An antibody Fv against a RiboL-PSP-HEPN domain-containing protein

This site posed a problem of mixed chemistry: a largely helical surface where small hydrophobic patches lay among acidic and basic side chains, so that covering the former meant accommodating the latter. The target was a RiboL-PSP-HEPN domain-containing protein from Pseudomonadota. All structures and outcomes described here were predicted by a model, and none was measured.

Target sequence: MISIDKFSTTLLEEAKRFLEKATETTDQTSATAYCHASLLLGFSSLEAHMNALADELGMREGLDTLEKSILQEKDFILRKGAFELKKELKMYRLEDRLLFLFARFSNGVEPTTHIWWGELKGGMDLRNRLVHPKDPLQLTPAETAKAMTAIIECLNALFMAIFKRPHPSYNRKLDSMLTF

Starting design: VH: DVQLQESGPSLVKPSQTLSLTCSVTGDLDALAPMSWIRKFPGNRLEYMGYVREGGNSRYNPSLKSRISITRDTSKNQYYLDLNSVTTEDTATYYCANNDGEYWGQGTLVTVSA VL: DIVLTQSPATLSVTPGNSVSLSCRASQSVFHFFHWYQQKSHESPRLLIKYARKRASGIPSRFRGRGRGTRFRLSINSVETEDFGMYFCQQVIGYPETFGGGTKLEIK

Computed backbone of the complex, before any changes:
Amino acid sequence: MISIDKFSTTLLEEAKRFLEKATETTDQTSATAYCHASLLLGFSSLEAHMNALADELGMREGLDTLEKSILQEKDFILRKGAFELKKELKMYRLEDRLLFLFARFSNGVEPTTHIWWGELKGGMDLRNRLVHPKDPLQLTPAETAKAMTAIIECLNALFMAIFKRPHPSYNRKLDSMLTF
Amino acid sequence: DVQLQESGPSLVKPSQTLSLTCSVTGDLDALAPMSWIRKFPGNRLEYMGYVREGGNSRYNPSLKSRISITRDTSKNQYYLDLNSVTTEDTATYYCANNDGEYWGQGTLVTVSA
Amino acid sequence: DIVLTQSPATLSVTPGNSVSLSCRASQSVFHFFHWYQQKSHESPRLLIKYARKRASGIPSRFRGRGRGTRFRLSINSVETEDFGMYFCQQVIGYPETFGGGTKLEIK
């Protein structure tokens, strides 16, 4: 059984709830703030899920040092003719880690051929603009919803490919379990 | 006050490229994505795609590689290019902002030999 | 594509009476759903965004309701300027799509 905890799923449900609040509020400043929270929490959930999957998969036999480096986000060194993991971090791009997970641990899933992959890349760009702001971003609930849908589709595709079952929150799509 | 206005040819021959311009005037900051929508005879509306402020575009899959939506921020202008048109591309073409709060007046383009 | 089906196709009403227009989606669009009005020779005008929020400048006689696959636009006490076409739009699917329209005409 994968050890993905309820906290990673809670982040997803929180992201969905903030998106619902963005569409419910009449104040434009509040709506924008809820969209920011939704987008950031949605990608935080994706990354938390990916890290939990990587930890579980990294325990499997038959992984080389580079594969372990990607899964654990640790640097590597050549020592005595063999590659070894270091303690130091080696940060990988979210896109690259996702593609690696699909390439290595799915049975032929090609995420780049799916519409949700294009929406996910669009969402990553919006998220990066929030984190590295040069100009104000005018994020709308519809744009946020497309990104959140892509995150949900990506998580479900990973679960189906690796565990042969849907993600626990997939059936509800954008409907949050939270009511705050 | 924000105004959008489409401009371009009203008649295009089959197999040619349909090229339209959307000019933006007023005090709207053009950071929001700009969309193109068309209305066919018989009142059917079709979303064609958008371009966002970073230059990235998304297109209706039914238009595949025939469509290009671009922008020139220095001119506050947005562009639609639709290649290899047929009579089925006869429609009124609109530009609109992302939320649909502002629409151009629309321009009728007829594709006919 | 997400198909939006509007009904009725035509709705005749005497000014002063109230009407309700329906739009159904082939799959859930949650509340990512807009209503537009379009009068002859005019551009579409946004009435309701995100299922229930009136756009700026829209009179309170216009109300949107719904979530998921079933949506309604209500017009209380129809005025003569309200006659024209009404379109629904979903903004979550790829591509975004519109309904076929409902014509509101004088009885």

Numbering is sequential along each chain. Binder residues are marked VH or VL, and unmarked residues belong to the target.

The first candidate changed K to I at VL position 53, in CDR-L2, and was predicted to strengthen binding. The lysine had hydrogen-bonded to the backbone of A22 and T25 and rested against T23. Isoleucine instead packed against T26, while VH L31 gained contact with P136. A threonine methyl group suits an aliphatic neighbor, and the lysine's hydrogen bonds may not have repaid the cost of desolvating its charge. This became the running best.

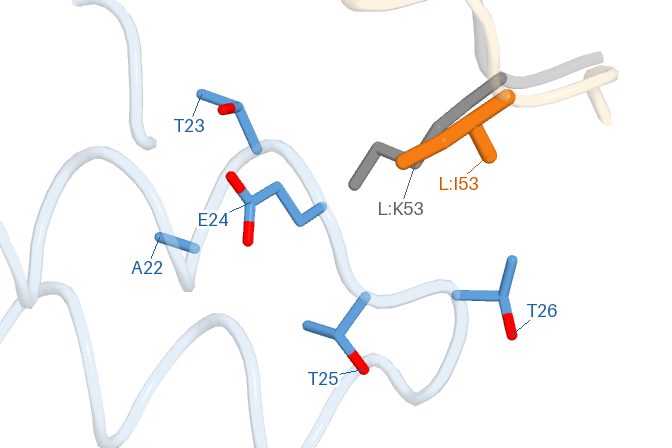
K to I at VL position 53, with the old side chain gray, the new one orange and target residues A22 to T26 blue. These views use one predicted model apiece and draw its polar contacts as dashes; the text counts only contacts that most of the models share.

The next candidate combined R to L at VH position 52, G to T at VH 54, R to V at VL 52 and E to T at VL 96. It ranked far lower and was dropped. The model could not place it reliably, so only the old contacts were informative. In CDR-H2, VH R52 had formed a salt bridge with E143 and a hydrogen bond to the Q138 backbone, while VL E96 in CDR-L3 had paired with K146. Losing both ion pairs was a plausible cause.

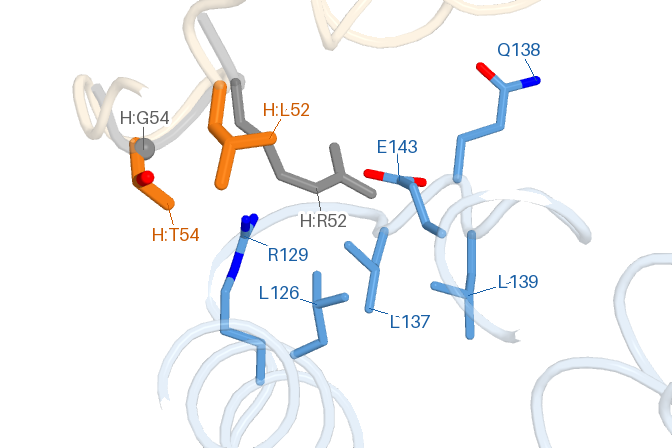
R to L at VH position 52 and G to T at VH 54, laid onto the earlier design's pose near R129, Q138 and E143.

Changing G to N at VH position 54 left predicted binding essentially unchanged. Glycine had only grazed R129, whereas asparagine hydrogen-bonded to D125. VL H31 also gained a hydrogen bond to T23, but VL F32 lost contact with L174. These changes may have canceled, and the running best stood.

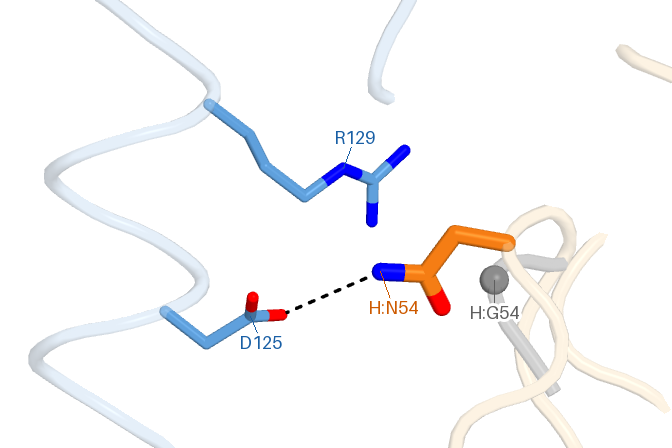
G to N at VH position 54, beside D125 and R129.

Mutating L to S at VH position 31, E to R at VH 53, F to L at VL 30 and I back to K at VL 53 was strongly disfavored by the calculation. The serine gave up CDR-H1 packing against D135 and P136, and the arginine scarcely reached R129, where glutamate had packed. In CDR-L1, leucine kept L174 but lost K173 and D175, while the restored lysine exchanged T26 packing for a hydrogen bond to the T25 backbone. Thinner packing across both chains probably contributed, and the set was discarded.

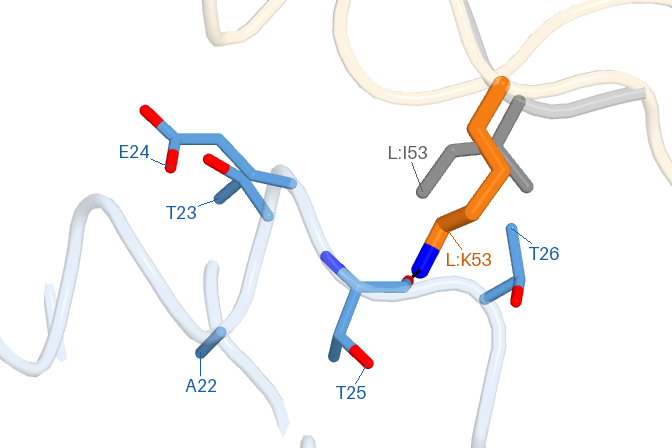
I to K at VL position 53, beside target residues A22 to T26.

Predicted binding was reduced when Y to F at VL position 50 accompanied V to D at VL 91, so neither was kept. The CDR-L2 ring still lay against T23 and P141, but without its hydroxyl it lost the hydrogen bond to the A142 backbone. In CDR-L3, aspartate touched A142 as valine had, putting a charge beside a methyl group. VL F32 also lost L174. Either mutation could have been costly.

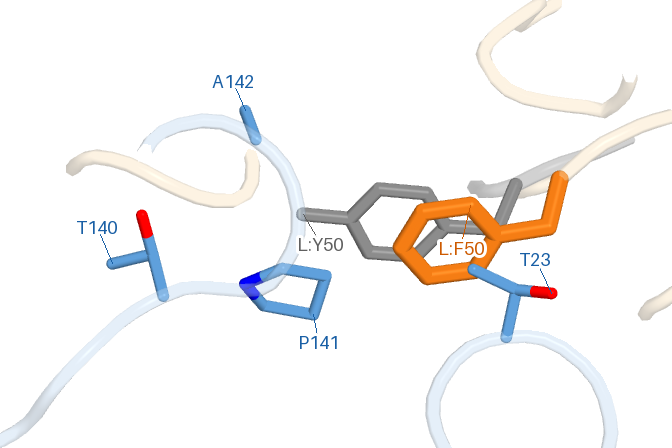
Y to F at VL position 50, with T23, P141 and A142.

A candidate carrying P to V at VH position 33, G to N at VH 54, F to R at VL 30 and F to L at VL 32 ranked far below the running best. Valine, like proline, only brushed E143, and asparagine again bonded to D125. The larger changes lay in CDR-L1, where arginine traded packing along K173 to D175 for salt bridges with E20 and D175. VL F32 had spanned L19, T23, P141, A142, A145 and L174, but leucine reached only P141 and A145. The new polar contacts apparently could not replace the aromatic coverage, and nothing was carried forward.

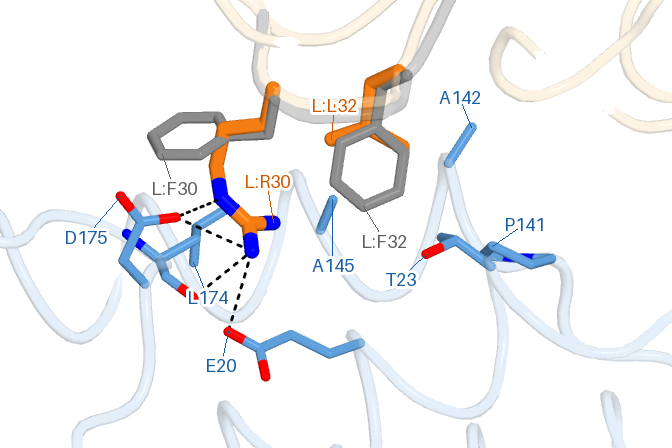
F to L at VL position 32 and F to R at VL 30, with E20, P141, A145, L174 and D175.

Together, Y to N at VH position 50 and V to I at VL 91 were predicted to weaken binding and were set aside. The CDR-H2 tyrosine had lightly touched E143, and asparagine made no lasting contact. Isoleucine met A142 just as valine had, while VH L31 lost P136. These small differences did not clearly explain the result.

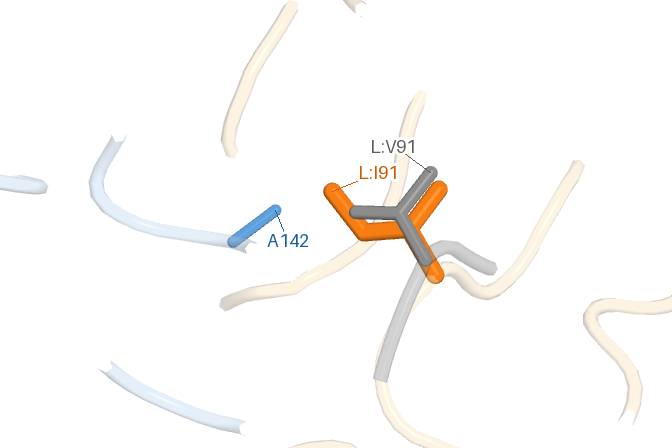
V to I at VL position 91, beside A142.

Pairing R to M at VH position 58 with H to R at VL 31 improved predicted binding. The CDR-H2 arginine had paired with E119 but also sat near the positive K146. Methionine removed that likely repulsion and packed against I115, G118 and E119. In CDR-L1, the new arginine lay along T23 and E24, where histidine had hardly reached T23. Either could have supplied the gain, and both entered the running best.

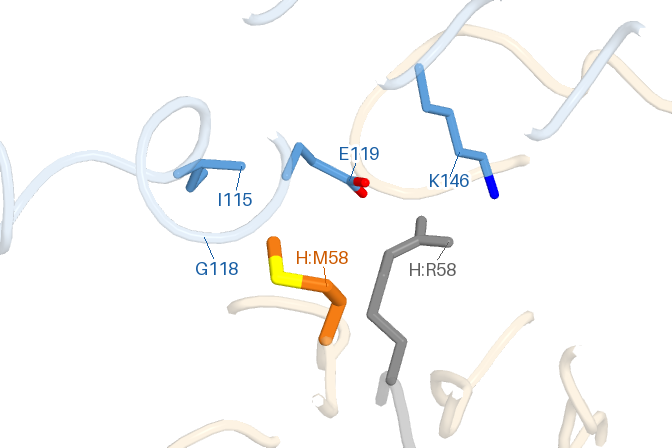
R to M at VH position 58, with I115, G118, E119 and K146.

The single mutation E to P at VL position 96 was predicted to be severely damaging. The salt bridge to K146 disappeared, along with packing of VL V91 on A142 and VH D99 on T140. This suggested that K146 needed its acidic partner, consistent with the earlier candidate bearing threonine here, although proline may also have distorted CDR-L3. The glutamate stayed.

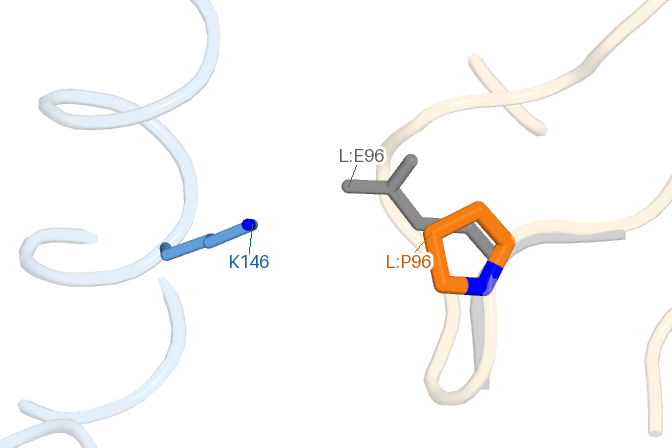
E to P at VL position 96, beside K146.

With Y to R at VH position 50 and R to I at VL 31, predicted binding fell sharply. The tyrosine, by then hydrogen-bonded to E119, gave way to an arginine that paired with E119 and E143 but pressed against the like-charged K146. Isoleucine kept T23 and lost E24. Repulsion, lost packing or both may have outweighed the new salt bridges, and the running best remained.

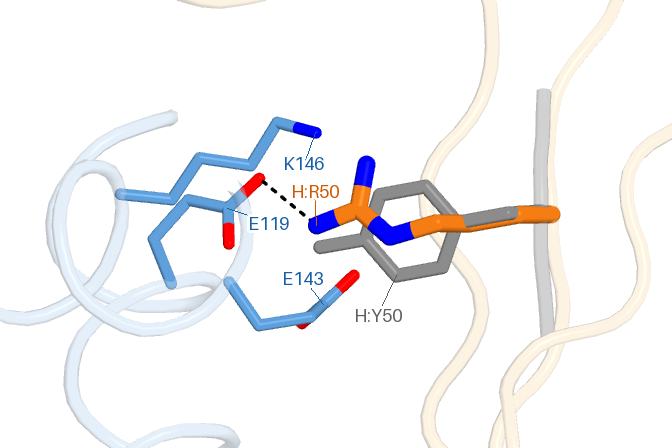
Y to R at VH position 50, among E119, E143 and K146.

Another candidate altered VH alone, with A to T at position 30, E to R at 53, G to N at 54 and N to G at 98. It ranked higher and became the running best. VH E53 had paired with R129 but lain near the acidic D135. Arginine there made a backbone hydrogen bond to R129, packed against L137 and formed a salt bridge with E143. VH N54 rested on D125, and VH R52 settled against G118 and E119. The CDR-H1 and CDR-H3 mutations removed only marginal contacts, and VL V91 lost A142. The reorganized CDR-H2 seemed the likeliest source of the gain, but context probably mattered: VH N54 alone had been neutral, and VH R53 had appeared in a strongly disfavored set.

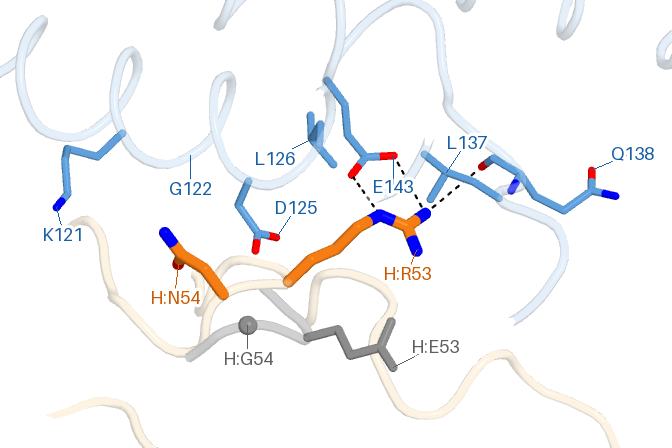
E to R at VH position 53 and G to N at VH 54, with D125, L137 and E143.

On its own, F to L at VL position 30 was predicted to be tolerated, with no clear gain, and was not adopted. Leucine lost K173 but held L174 and D175, and VH Y50 gained contact with K146. A smaller hydrophobe evidently could serve here, so this mutation alone was unlikely to explain the earlier large drop in which it took part.

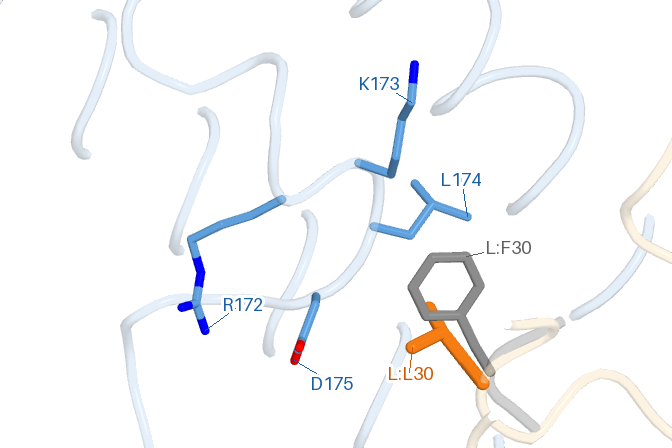
F to L at VL position 30, beside target residues R172 to D175.

The calculation disfavored K to R at VL framework position 49 combined with Y to L at VL 94 in CDR-L3. Lysine had only skimmed Q28, and arginine found no stable partner. Leucine retained I115 and added E119. In the other chain, VH R52 shifted from G118 and E119 to G122, and VH R53 lost its backbone hydrogen bond to R129. That disturbance may have outweighed new VH L31 packing on L126 and L137. Neither mutation was retained.

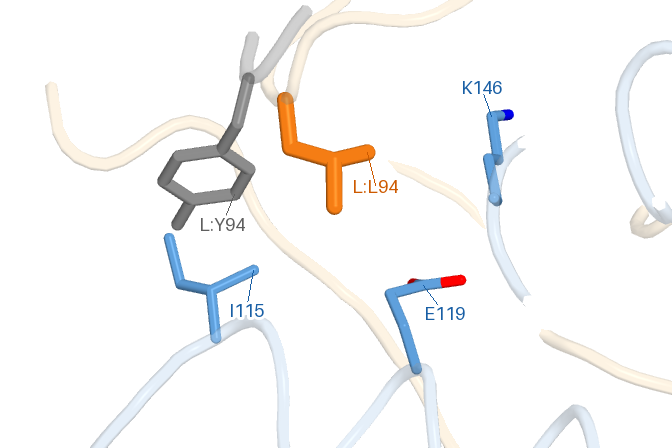
Y to L at VL position 94, with I115, E119 and K146.

Changing R to Y at VH position 52 along with R to I at VL 31 was predicted to weaken binding greatly. Tyrosine touched G122 but gave up the arginine's E119 salt bridge and its packing on G118 and E119. Neighboring VH R53 lost its hold on R129, L137 and E143, leaving its positive charge near R129. Isoleucine again lost E24. Disruption of CDR-H2 was a plausible cause, but both candidates containing VL I31 fell sharply, so it may have contributed too.

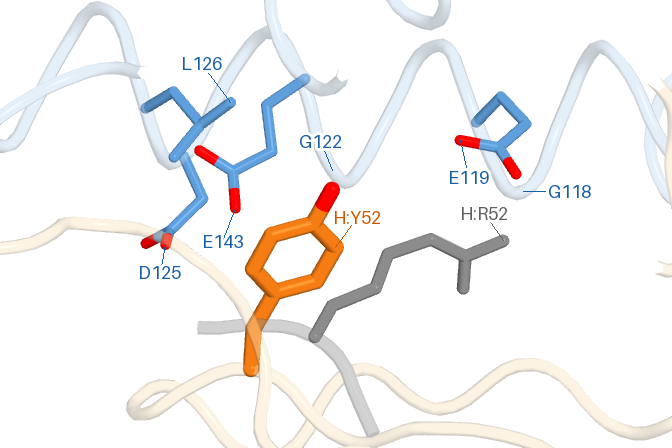
R to Y at VH position 52, with G118, E119, G122 and E143.

The overall best design ranked far above the start and had a confidently predicted interface. It carried the new residues VH T30, VH R53, VH N54, VH M58, VH G98, VL R31 and VL I53.

Final design: VH: DVQLQESGPSLVKPSQTLSLTCSVTGDLDTLAPMSWIRKFPGNRLEYMGYVRRNGNSMYNPSLKSRISITRDTSKNQYYLDLNSVTTEDTATYYCANGDGEYWGQGTLVTVSA VL: DIVLTQSPATLSVTPGNSVSLSCRASQSVFRFFHWYQQKSHESPRLLIKYARIRASGIPSRFRGRGRGTRFRLSINSVETEDFGMYFCQQVIGYPETFGGGTKLEIK

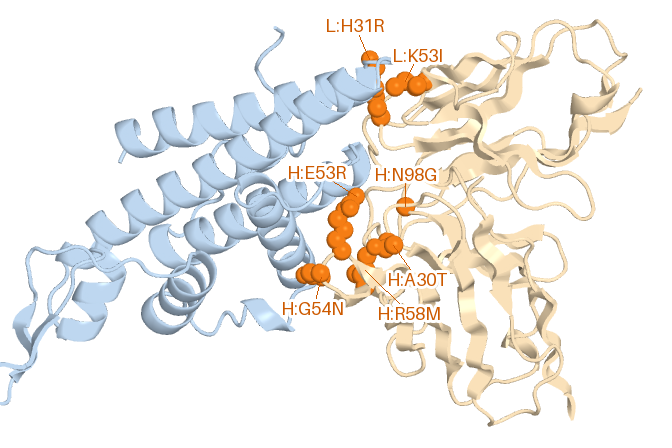
The final complex, with the target pale blue, the binder pale orange and side chains that differ from the start as orange spheres.

The predictions favored hydrophobic coverage from VL: an aromatic ring at position 32 over the patch around P141, A145 and L174, phenylalanine or leucine at 30, and isoleucine at 53 against T26. The best design also used VL Y50 to bond to the A142 backbone, VL R31 to reach T23 and E24, VL I92 to cover A145 and L174, and VL Y94 to meet I115.

Beside that patch, they favored matched charges, with VL E96 facing K146, VH R52 facing E119 and VH R53 facing E143, and uncharged side chains at VH 50 and 58. They argued against removing those salt bridges, placing positive charge near K146, putting an acid against A142 or shrinking VL F32. Most of these preferences were inferred from combined mutations, and the most direct support was for isoleucine over lysine at VL 53 and glutamate over proline at VL 96.